Tuning an antibody Fv against citrate lyase acyl carrier protein

A glutamate on a strand of the bacterial citrate lyase acyl carrier protein sits where both chains of this antibody Fv meet their target. The site around it is mostly strands, mixing charged and nonpolar side chains, with a helical stretch to one side.

Target: MEIVKDAVAGTLESSDALVRIGPSPEPGLHLTLESVVQAQFGEAIEHLARVTLAQLGITQAQIAIDDKGALECVLRARVQAAALRAAGKEPSEWSLPG

Starting Fv: VH: QVQLQESGPGLVKPSETLSLTCTVSGFHVFFARWHWVRQAPGKGLEWLGVIGVATPPDYNTPFTSRLTISVDTSKNQFSLKLSSVTAADTAVYYCARSDKTALLHWGQGTLVTVSS VL: EIVLTQSPDFQSVTPKEKVTITCRASQSVGTYLHWYQQKPDQSPKLLIKHASTLESGIPSRFSGSGSGTDFTLTINSLEAEDAATYYCQQYNGSSLTFGQGTKLEIK

Computed backbone of the complex, before any changes:
Amino acid sequence: MEIVKDAVAGTLESSDALVRIGPSPEPGLHLTLESVVQAQFGEAIEHLARVTLAQLGITQAQIAIDDKGALECVLRARVQAAALRAAGKEPSEWSLPG
Amino acid sequence: QVQLQESGPGLVKPSETLSLTCTVSGFHVFFARWHWVRQAPGKGLEWLGVIGVATPPDYNTPFTSRLTISVDTSKNQFSLKLSSVTAADTAVYYCARSDKTALLHWGQGTLVTVSS
Amino acid sequence: EIVLTQSPDFQSVTPKEKVTITCRASQSVGTYLHWYQQKPDQSPKLLIKHASTLESGIPSRFSGSGSGTDFTLTINSLEAEDAATYYCQQYNGSSLTFGQGTKLEIK
């Protein structure tokens, strides 16, 4: 699945995350992360984001995540929504793995 | 290569507003958080605040009433306005980009002097 | 707010000596503690990220260690160009603080 435009999902409210996704001129997933729980969960957050994107078949994108303590399920949902919006998919076309 | 460059007036009168712009090249402002840091002559580094696109900024507590940070995606720039300045606001002002809590890229800095 | 306290504030050192600078955080920052070098009239430069990872292009005489609240920057064989002020820094995603700085001068 190809990322064709910039898109966002989520908010910066407590227990949420804001996910920004857009096209990258370089191959690979280029991820920037800032989290209020960076010290404890930064690696886990990045891993979840990368796995979620891989499961959607996305191999080339620019991603930025601002996390305010989102639960794993919330973070996954925000990454999925941002990615599908950035791929130009309507909500009715969203097919989620697992 | 990511590059940041501060610009703005080097001299500001007391009680007026200090206004600076950071121009970013080699990276879209949409994909990071952008910081302002200052350093008074002979003093240490002082964080002013941070902003990401389409989000409210976070300001260092002493500056919450005087500081406005904004971002302009069409120009790939972010900006600082500090109101009601005094001689204590004389400093070199730096812009910076963060990732995973580190400030990876810094501008060269611009000296702003507050004087009559 | 997480306060970072560096020690010493100032040190006059001889070339080739080993130099150690410490940074103590008022709360745990895990390994998300970073070190910067600032030479006179220059912007700060990232030396070490995430407590111990050397930034690209930084000489191997620089090293970092620590986790939680206690961190150390070490210069194993000081060179003249290492005369600078060194800062530690943390950022918890909403608030960023620097240590007060450690100035190294060459005798």

Numbering runs sequentially along each chain and follows no antibody scheme. Binder residues are marked heavy or light, and unmarked residues belong to the target. All structures are computed, and computation rather than experiment also judges whether a mutation strengthens, weakens or maintains binding.

That glutamate is E34. At the start it accepts a hydrogen bond from heavy S98 and lies against heavy R33 and light Y91. Heavy F30 and F31 rest on the strands, while salt bridges join heavy R33 to D66, heavy D58 to K68 and heavy K100 to E46. Each mutant is built on and compared with the template, the best design so far, which is initially the starting Fv.

Q: What does heavy V53W do in CDR-H2?

A: Predicted affinity is far lower. The valine makes a backbone hydrogen bond to R20, whereas the tryptophan mutant cannot be placed reliably on the target. A large indole may not fit here, but there are no dependable new contacts to confirm that. The valine stays.

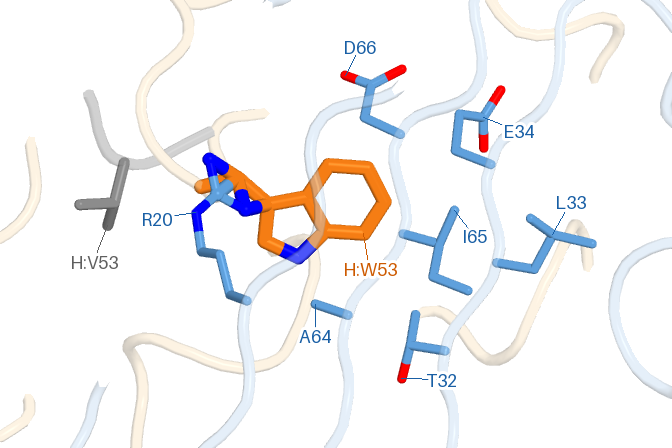
Heavy V53W near R20, E34 and D66, with the old side chain in gray, the new one in orange and target residues in blue. Each close-up shows one of several predicted models, with close polar atoms joined by dashes; a bond that most other predictions lack is treated as absent in the text.

Q: How does heavy T55A, in the same loop, fare?

A: It is expected to help greatly. Threonine and alanine both lie against L12, and the backbone of light G93 gains a hydrogen bond to K68. A small methyl group plausibly suits the leucine better than a branched side chain with a hydroxyl to accommodate. This mutant becomes the template.

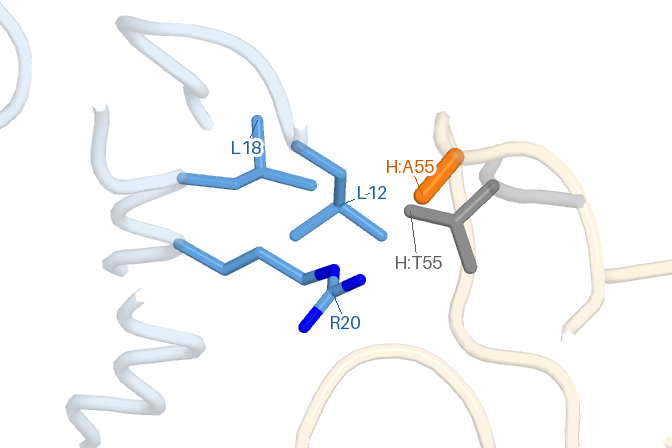
Heavy T55A beside target L12, L18 and R20.

Q: What follows from heavy H35N in CDR-H1?

A: The predicted effect is strongly negative. The histidine only grazes E34, and the asparagine has no consistent contact with the target, although heavy F30 gains a backbone hydrogen bond to R20. These contacts do not explain so large a loss. The histidine, which is kept, may support the surrounding loops.

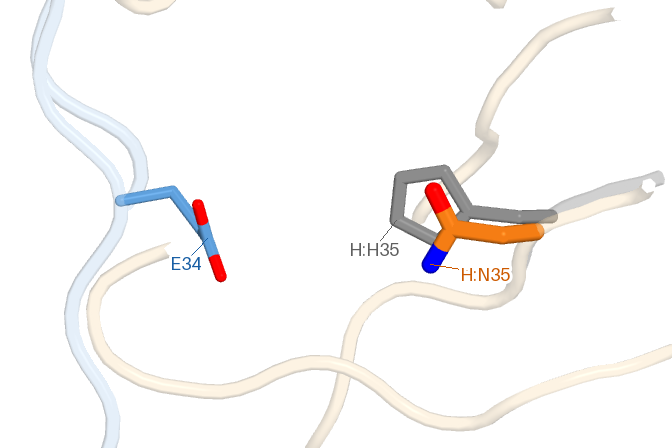
Heavy H35N shown with target E34.

Q: What about light Y32T in CDR-L1?

A: Predicted affinity is about the same, and the template stands. The tyrosine covers Q38 and A39 on the helix, while threonine just reaches A39. Heavy D58 loses its salt bridge to K68, but heavy K100 settles against Q38 and the heavy F30 backbone bonds to R20. The gains may offset the losses.

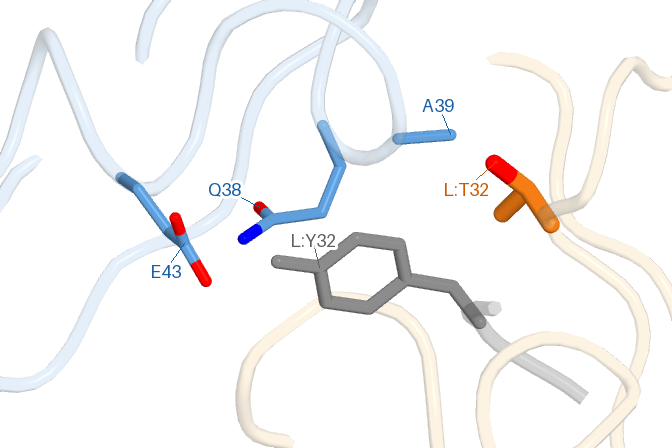
Light Y32T alongside target Q38, A39 and E43.

Q: What happens with heavy T101N + light Y32N, in CDR-H3 and CDR-L1?

A: Predicted affinity is higher. Heavy T101 leans on Q38, whereas the asparagine's amide hydrogen-bonds to the backbone of S35. Light N32 only brushes A39, and heavy K100 and light H50 now meet Q38. The heavy F30 backbone bond to R20 also appears. Lost are the salt bridges to K68 and E46 and the packing of light Y91 on E34. The new bond to the target backbone may contribute, but neither mutation is tested alone. Both enter the template.

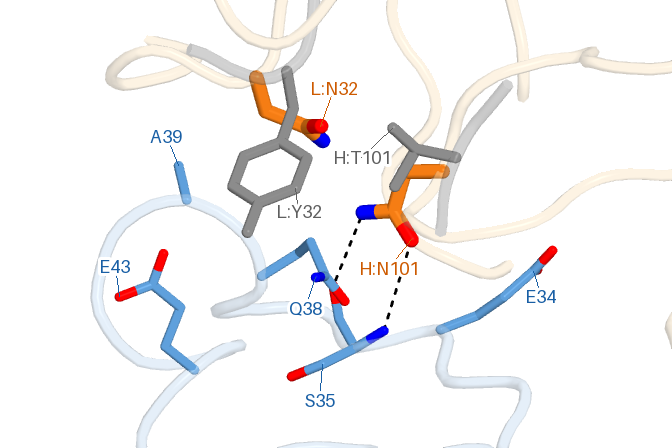
Heavy T101N + light Y32N with target E34, S35, Q38 and A39.

Q: How does light T31W, also in CDR-L1, compare?

A: The predicted effect is neutral. Threonine hardly reaches A39, while tryptophan lies across A39 and Q40. Covering more of this part of the target apparently adds little, so the mutation is not adopted.

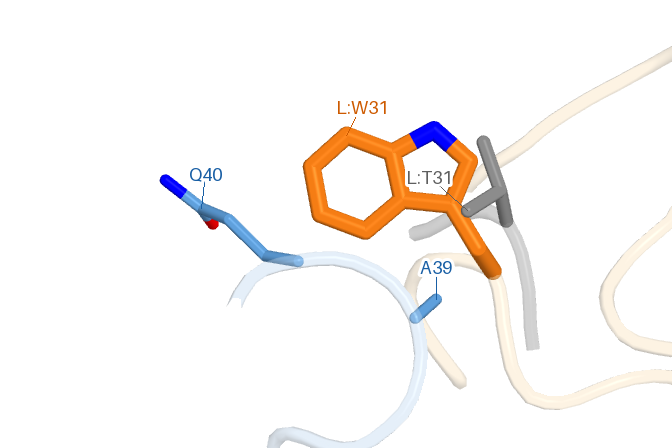
Light T31W next to target A39 and Q40.

Q: What is the effect of heavy R33Y in CDR-H1?

A: It is expected to hurt badly. The arginine rests against D66, and the tyrosine mutant yields no trustworthy arrangement of the complex. Removing a positive charge near the acidic D66 and E34 is a plausible cause. The template keeps arginine.

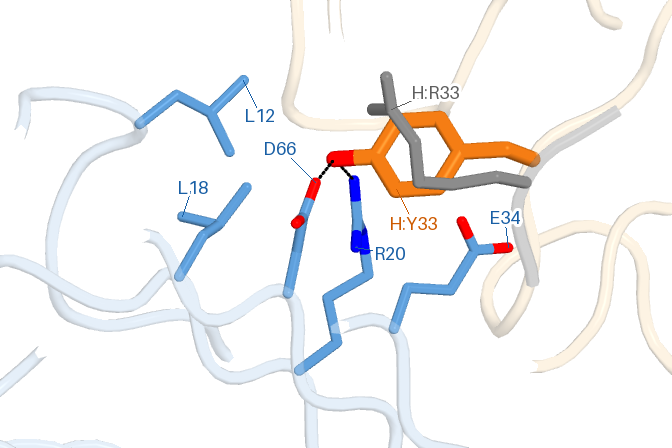
Heavy R33Y with target R20, E34 and D66.

Q: What does heavy D99A do in CDR-H3?

A: Predicted affinity is essentially unchanged. The aspartate's backbone hydrogen bond to E34 gives way to faint contact with L33 and E34, and heavy F30 loses its backbone bond to R20. Removing a negative charge near E34 might compensate. The template is retained.

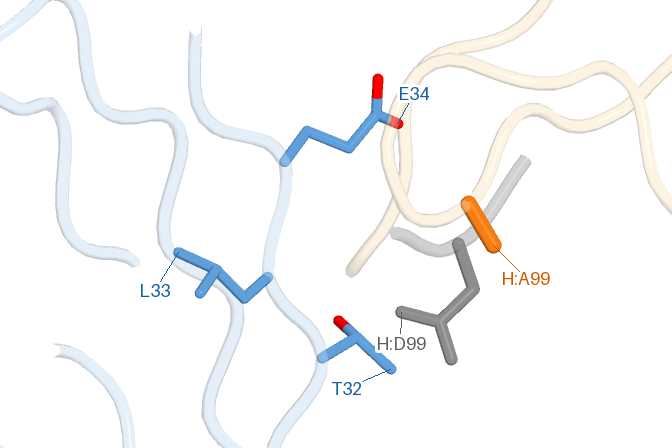
Heavy D99A beside target T32, L33 and E34.

Q: And heavy D99S?

A: Again the predicted effect is neutral. Serine merely skims E34, without the backbone hydrogen bond. Since both alanine and serine are tolerated, the carboxylate seems to offer little net benefit, though aspartate remains in the template.

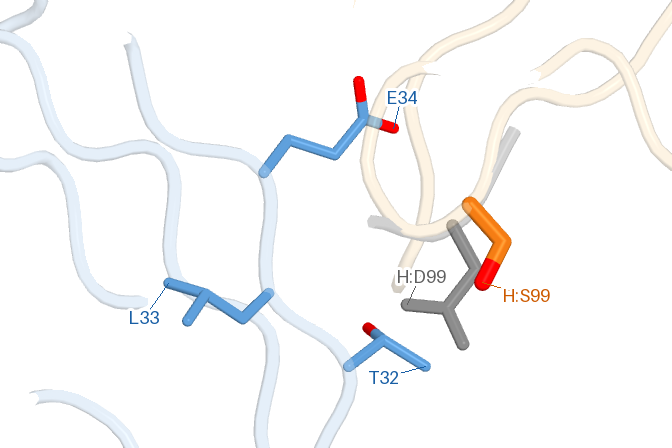
Heavy D99S beside target T32, L33 and E34.

Q: What comes of light G93I in CDR-L3?

A: The predicted effect is positive. Glycine offers a backbone hydrogen bond to K68, while isoleucine nestles among L12, E34, S35, V36 and K68. Light Y91 gains a hydrogen bond to E34, light S94 gains one to K68, and heavy A54 meets L18. The branched hydrocarbon probably fills space near L12 and V36 that glycine leaves empty. This mutant is the new template.

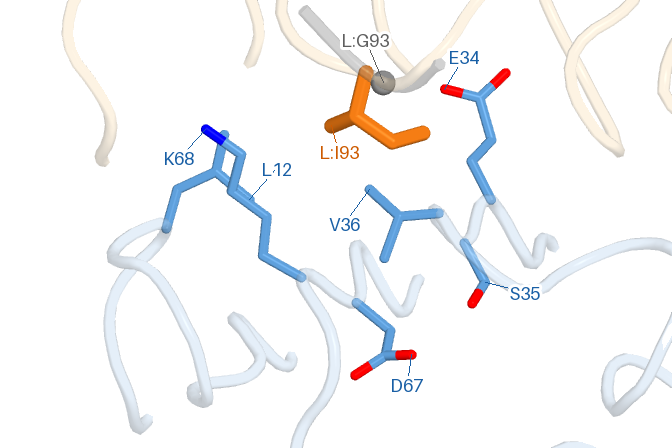
Light G93I with target L12, E34, S35, V36 and K68.

Q: How does heavy F30N fare in CDR-H1?

A: Predicted affinity is lower. The phenylalanine spreads over D6, V8 and R20. Asparagine keeps the backbone bond to R20 and adds a hydrogen bond to D6, while heavy F31 picks up R20 and A64. These additions apparently cannot replace the ring's broad packing, so phenylalanine stays.

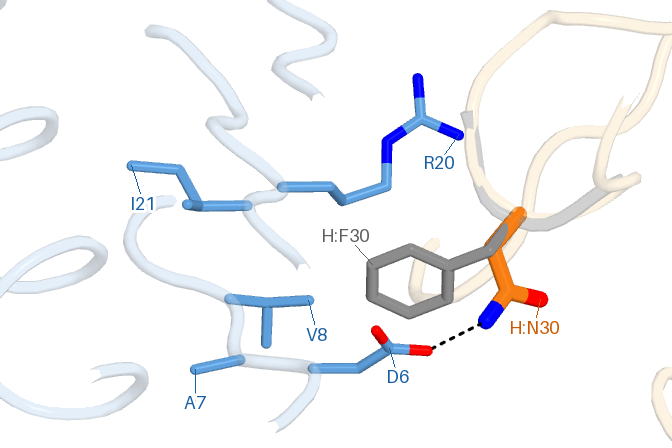
Heavy F30N near target D6, V8 and R20.

Q: What about heavy V53F + heavy S98H, in CDR-H2 and CDR-H3?

A: The pair is expected to hurt severely and is dropped. Valine lightly touches L18 and R20, whereas phenylalanine lies on V8. Histidine trades the serine's hydrogen bond to E34 for a glancing contact. The Fv shifts on the target: heavy R33 forms a salt bridge with D66 in place of packing, heavy A54 leaves L18, and heavy R97 loses a hydrogen bond to T32. Added bulk may displace the loops, but the blame cannot be assigned to either mutation.

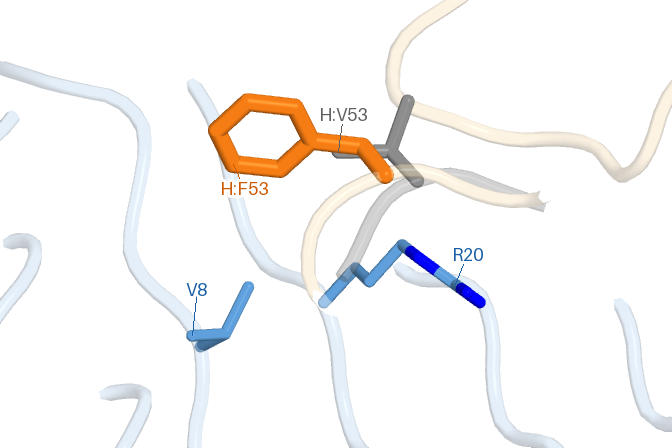
Heavy V53F with target V8 and R20.

Q: What does heavy R33W do in CDR-H1?

A: Predicted affinity is much lower. Where arginine lies against D66, tryptophan hydrogen-bonds to it and spreads over R20, T32 to E34 and A64 to D66. Heavy F31 also gains a backbone bond to T32. However, the links from heavy A54 to L18, heavy R97 to T32 and light Y91 to E34 disappear. Together with the tyrosine result, this suggests that a flexible, positive side chain suits this acidic spot better than a ring. Arginine is retained.

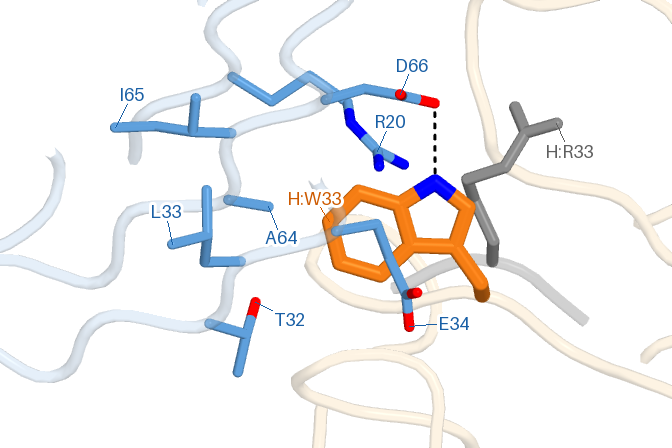
Heavy R33W among target R20, T32, E34, A64 and D66.

Q: How does heavy S98W in CDR-H3 compare?

A: The predicted effect is large and negative. Tryptophan hydrogen-bonds to E34, as serine does, and also presses against it, while heavy N101 gains a bond to Q38. Yet heavy A54 parts from L18, heavy R97 and D99 lose their bonds to T32 and E34 respectively, and heavy R33 approaches the similarly positive K68. The position probably has room only for a small side chain, and serine stays.

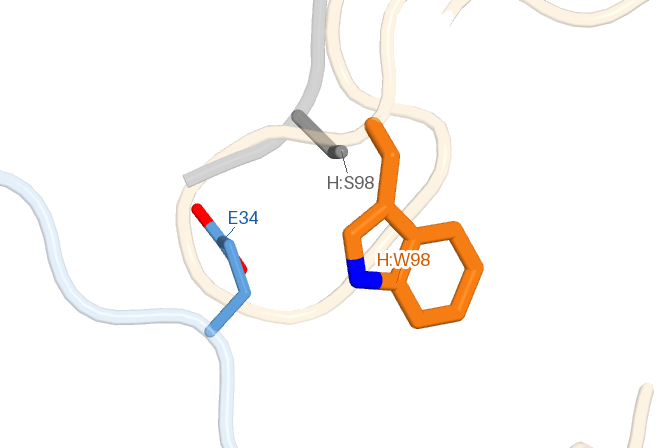
Heavy S98W shown with target E34.

Q: What happens with heavy A32E + light I93R, in CDR-H1 and CDR-L3?

A: Predicted affinity is far lower, so neither is kept. The alanine scarcely meets R20, while glutamate makes a backbone hydrogen bond to it and rests on T32. Arginine retains only V36 from the isoleucine's partners. Heavy R33 again nears K68, and the contacts of heavy A54 with L18, heavy R97 with T32 and light Y91 with E34 are lost. Either new charge could be poorly accommodated, and their effects cannot be separated.

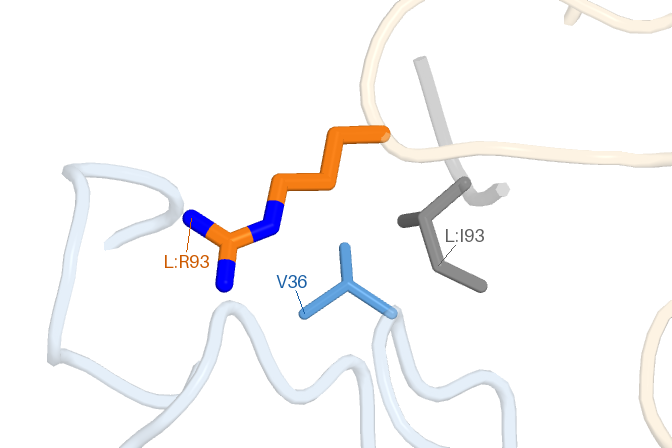
Light I93R near target V36, with the old binder laid onto the new pose.

Q: What is the effect of heavy F31A in CDR-H1?

A: It is expected to hurt. The ring covers I21, G22 and Q62, whereas alanine reaches only Q62. Heavy F30 takes up contact with I21, but heavy A54 loses L18. A methyl group seems too small for this stretch of the strands, so the template is unchanged.

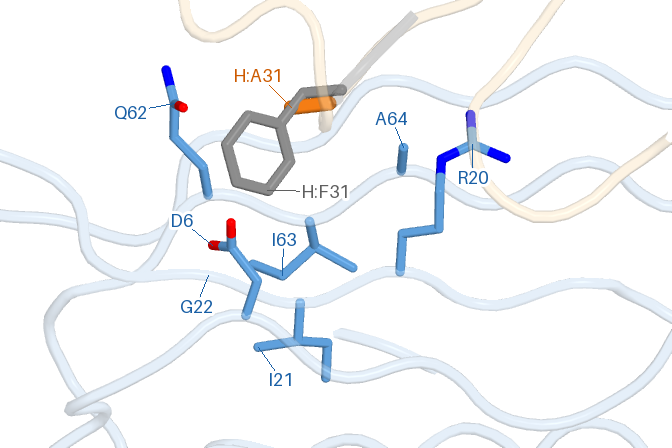
Heavy F31A beside target I21, G22 and Q62.

Q: And heavy F30I, next door?

A: The predicted effect is negative. Isoleucine preserves packing on D6 and R20 and the backbone bond to R20, but misses V8. Heavy F31 adds contact with A64 and a backbone bond to T32. Both asparagine and isoleucine lose V8, suggesting that the ring's reach and shape matter beyond being nonpolar. Phenylalanine remains.

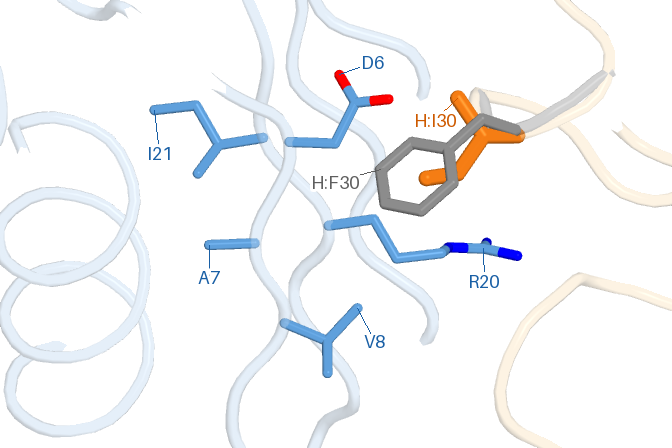
Heavy F30I near target D6, V8 and R20.

Q: Which design ranks best overall?

A: It is the one carrying heavy T55A + heavy T101N + light Y32N + light G93I. Its predicted affinity is far higher than that of the starting Fv, and its interface is modelled with confidence.

Final Fv: VH: QVQLQESGPGLVKPSETLSLTCTVSGFHVFFARWHWVRQAPGKGLEWLGVIGVAAPPDYNTPFTSRLTISVDTSKNQFSLKLSSVTAADTAVYYCARSDKNALLHWGQGTLVTVSS VL: EIVLTQSPDFQSVTPKEKVTITCRASQSVGTNLHWYQQKPDQSPKLLIKHASTLESGIPSRFSGSGSGTDFTLTINSLEAEDAATYYCQQYNISSLTFGQGTKLEIK

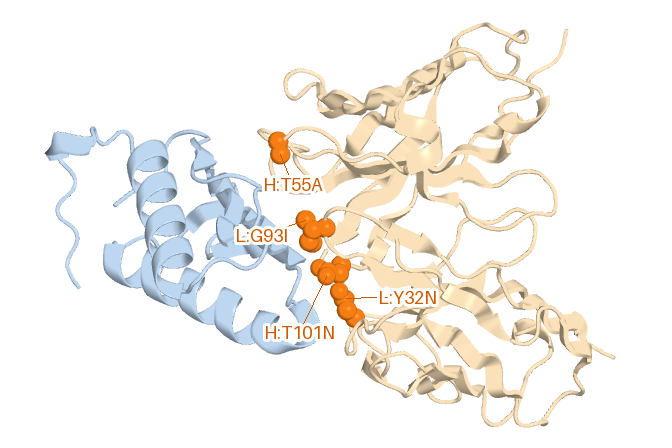
The whole final complex, with the target in pale blue, the binder in pale orange and side chains that differ from the start as orange spheres.

Q: What does this target want from a binder?

A: The predictions favor phenylalanines at heavy 30 and 31, one over D6, V8 and R20 and the other over I21, G22 and Q62. Around L12 they favor nonpolar side chains sized to the space: a small alanine at heavy 55, and an isoleucine at light 93 that also reaches V36.

At the acidic center, they favor arginine at heavy 33 against D66 and a small hydrogen-bonding serine at heavy 98 facing E34, with histidine preserved at heavy 35. Toward S35 and the helix, asparagines at heavy 101 and light 32 are favored as a pair. Heavy 99 and light 31 tolerate the replacements tried.

The predictions argue against aromatic rings at heavy 33, tryptophan at heavy 53 or 98, smaller replacements for the two phenylalanines, and the combination of heavy E32 with light R93. A side chain that touches more of the target can still lower predicted affinity, particularly when contacts elsewhere in the interface are lost.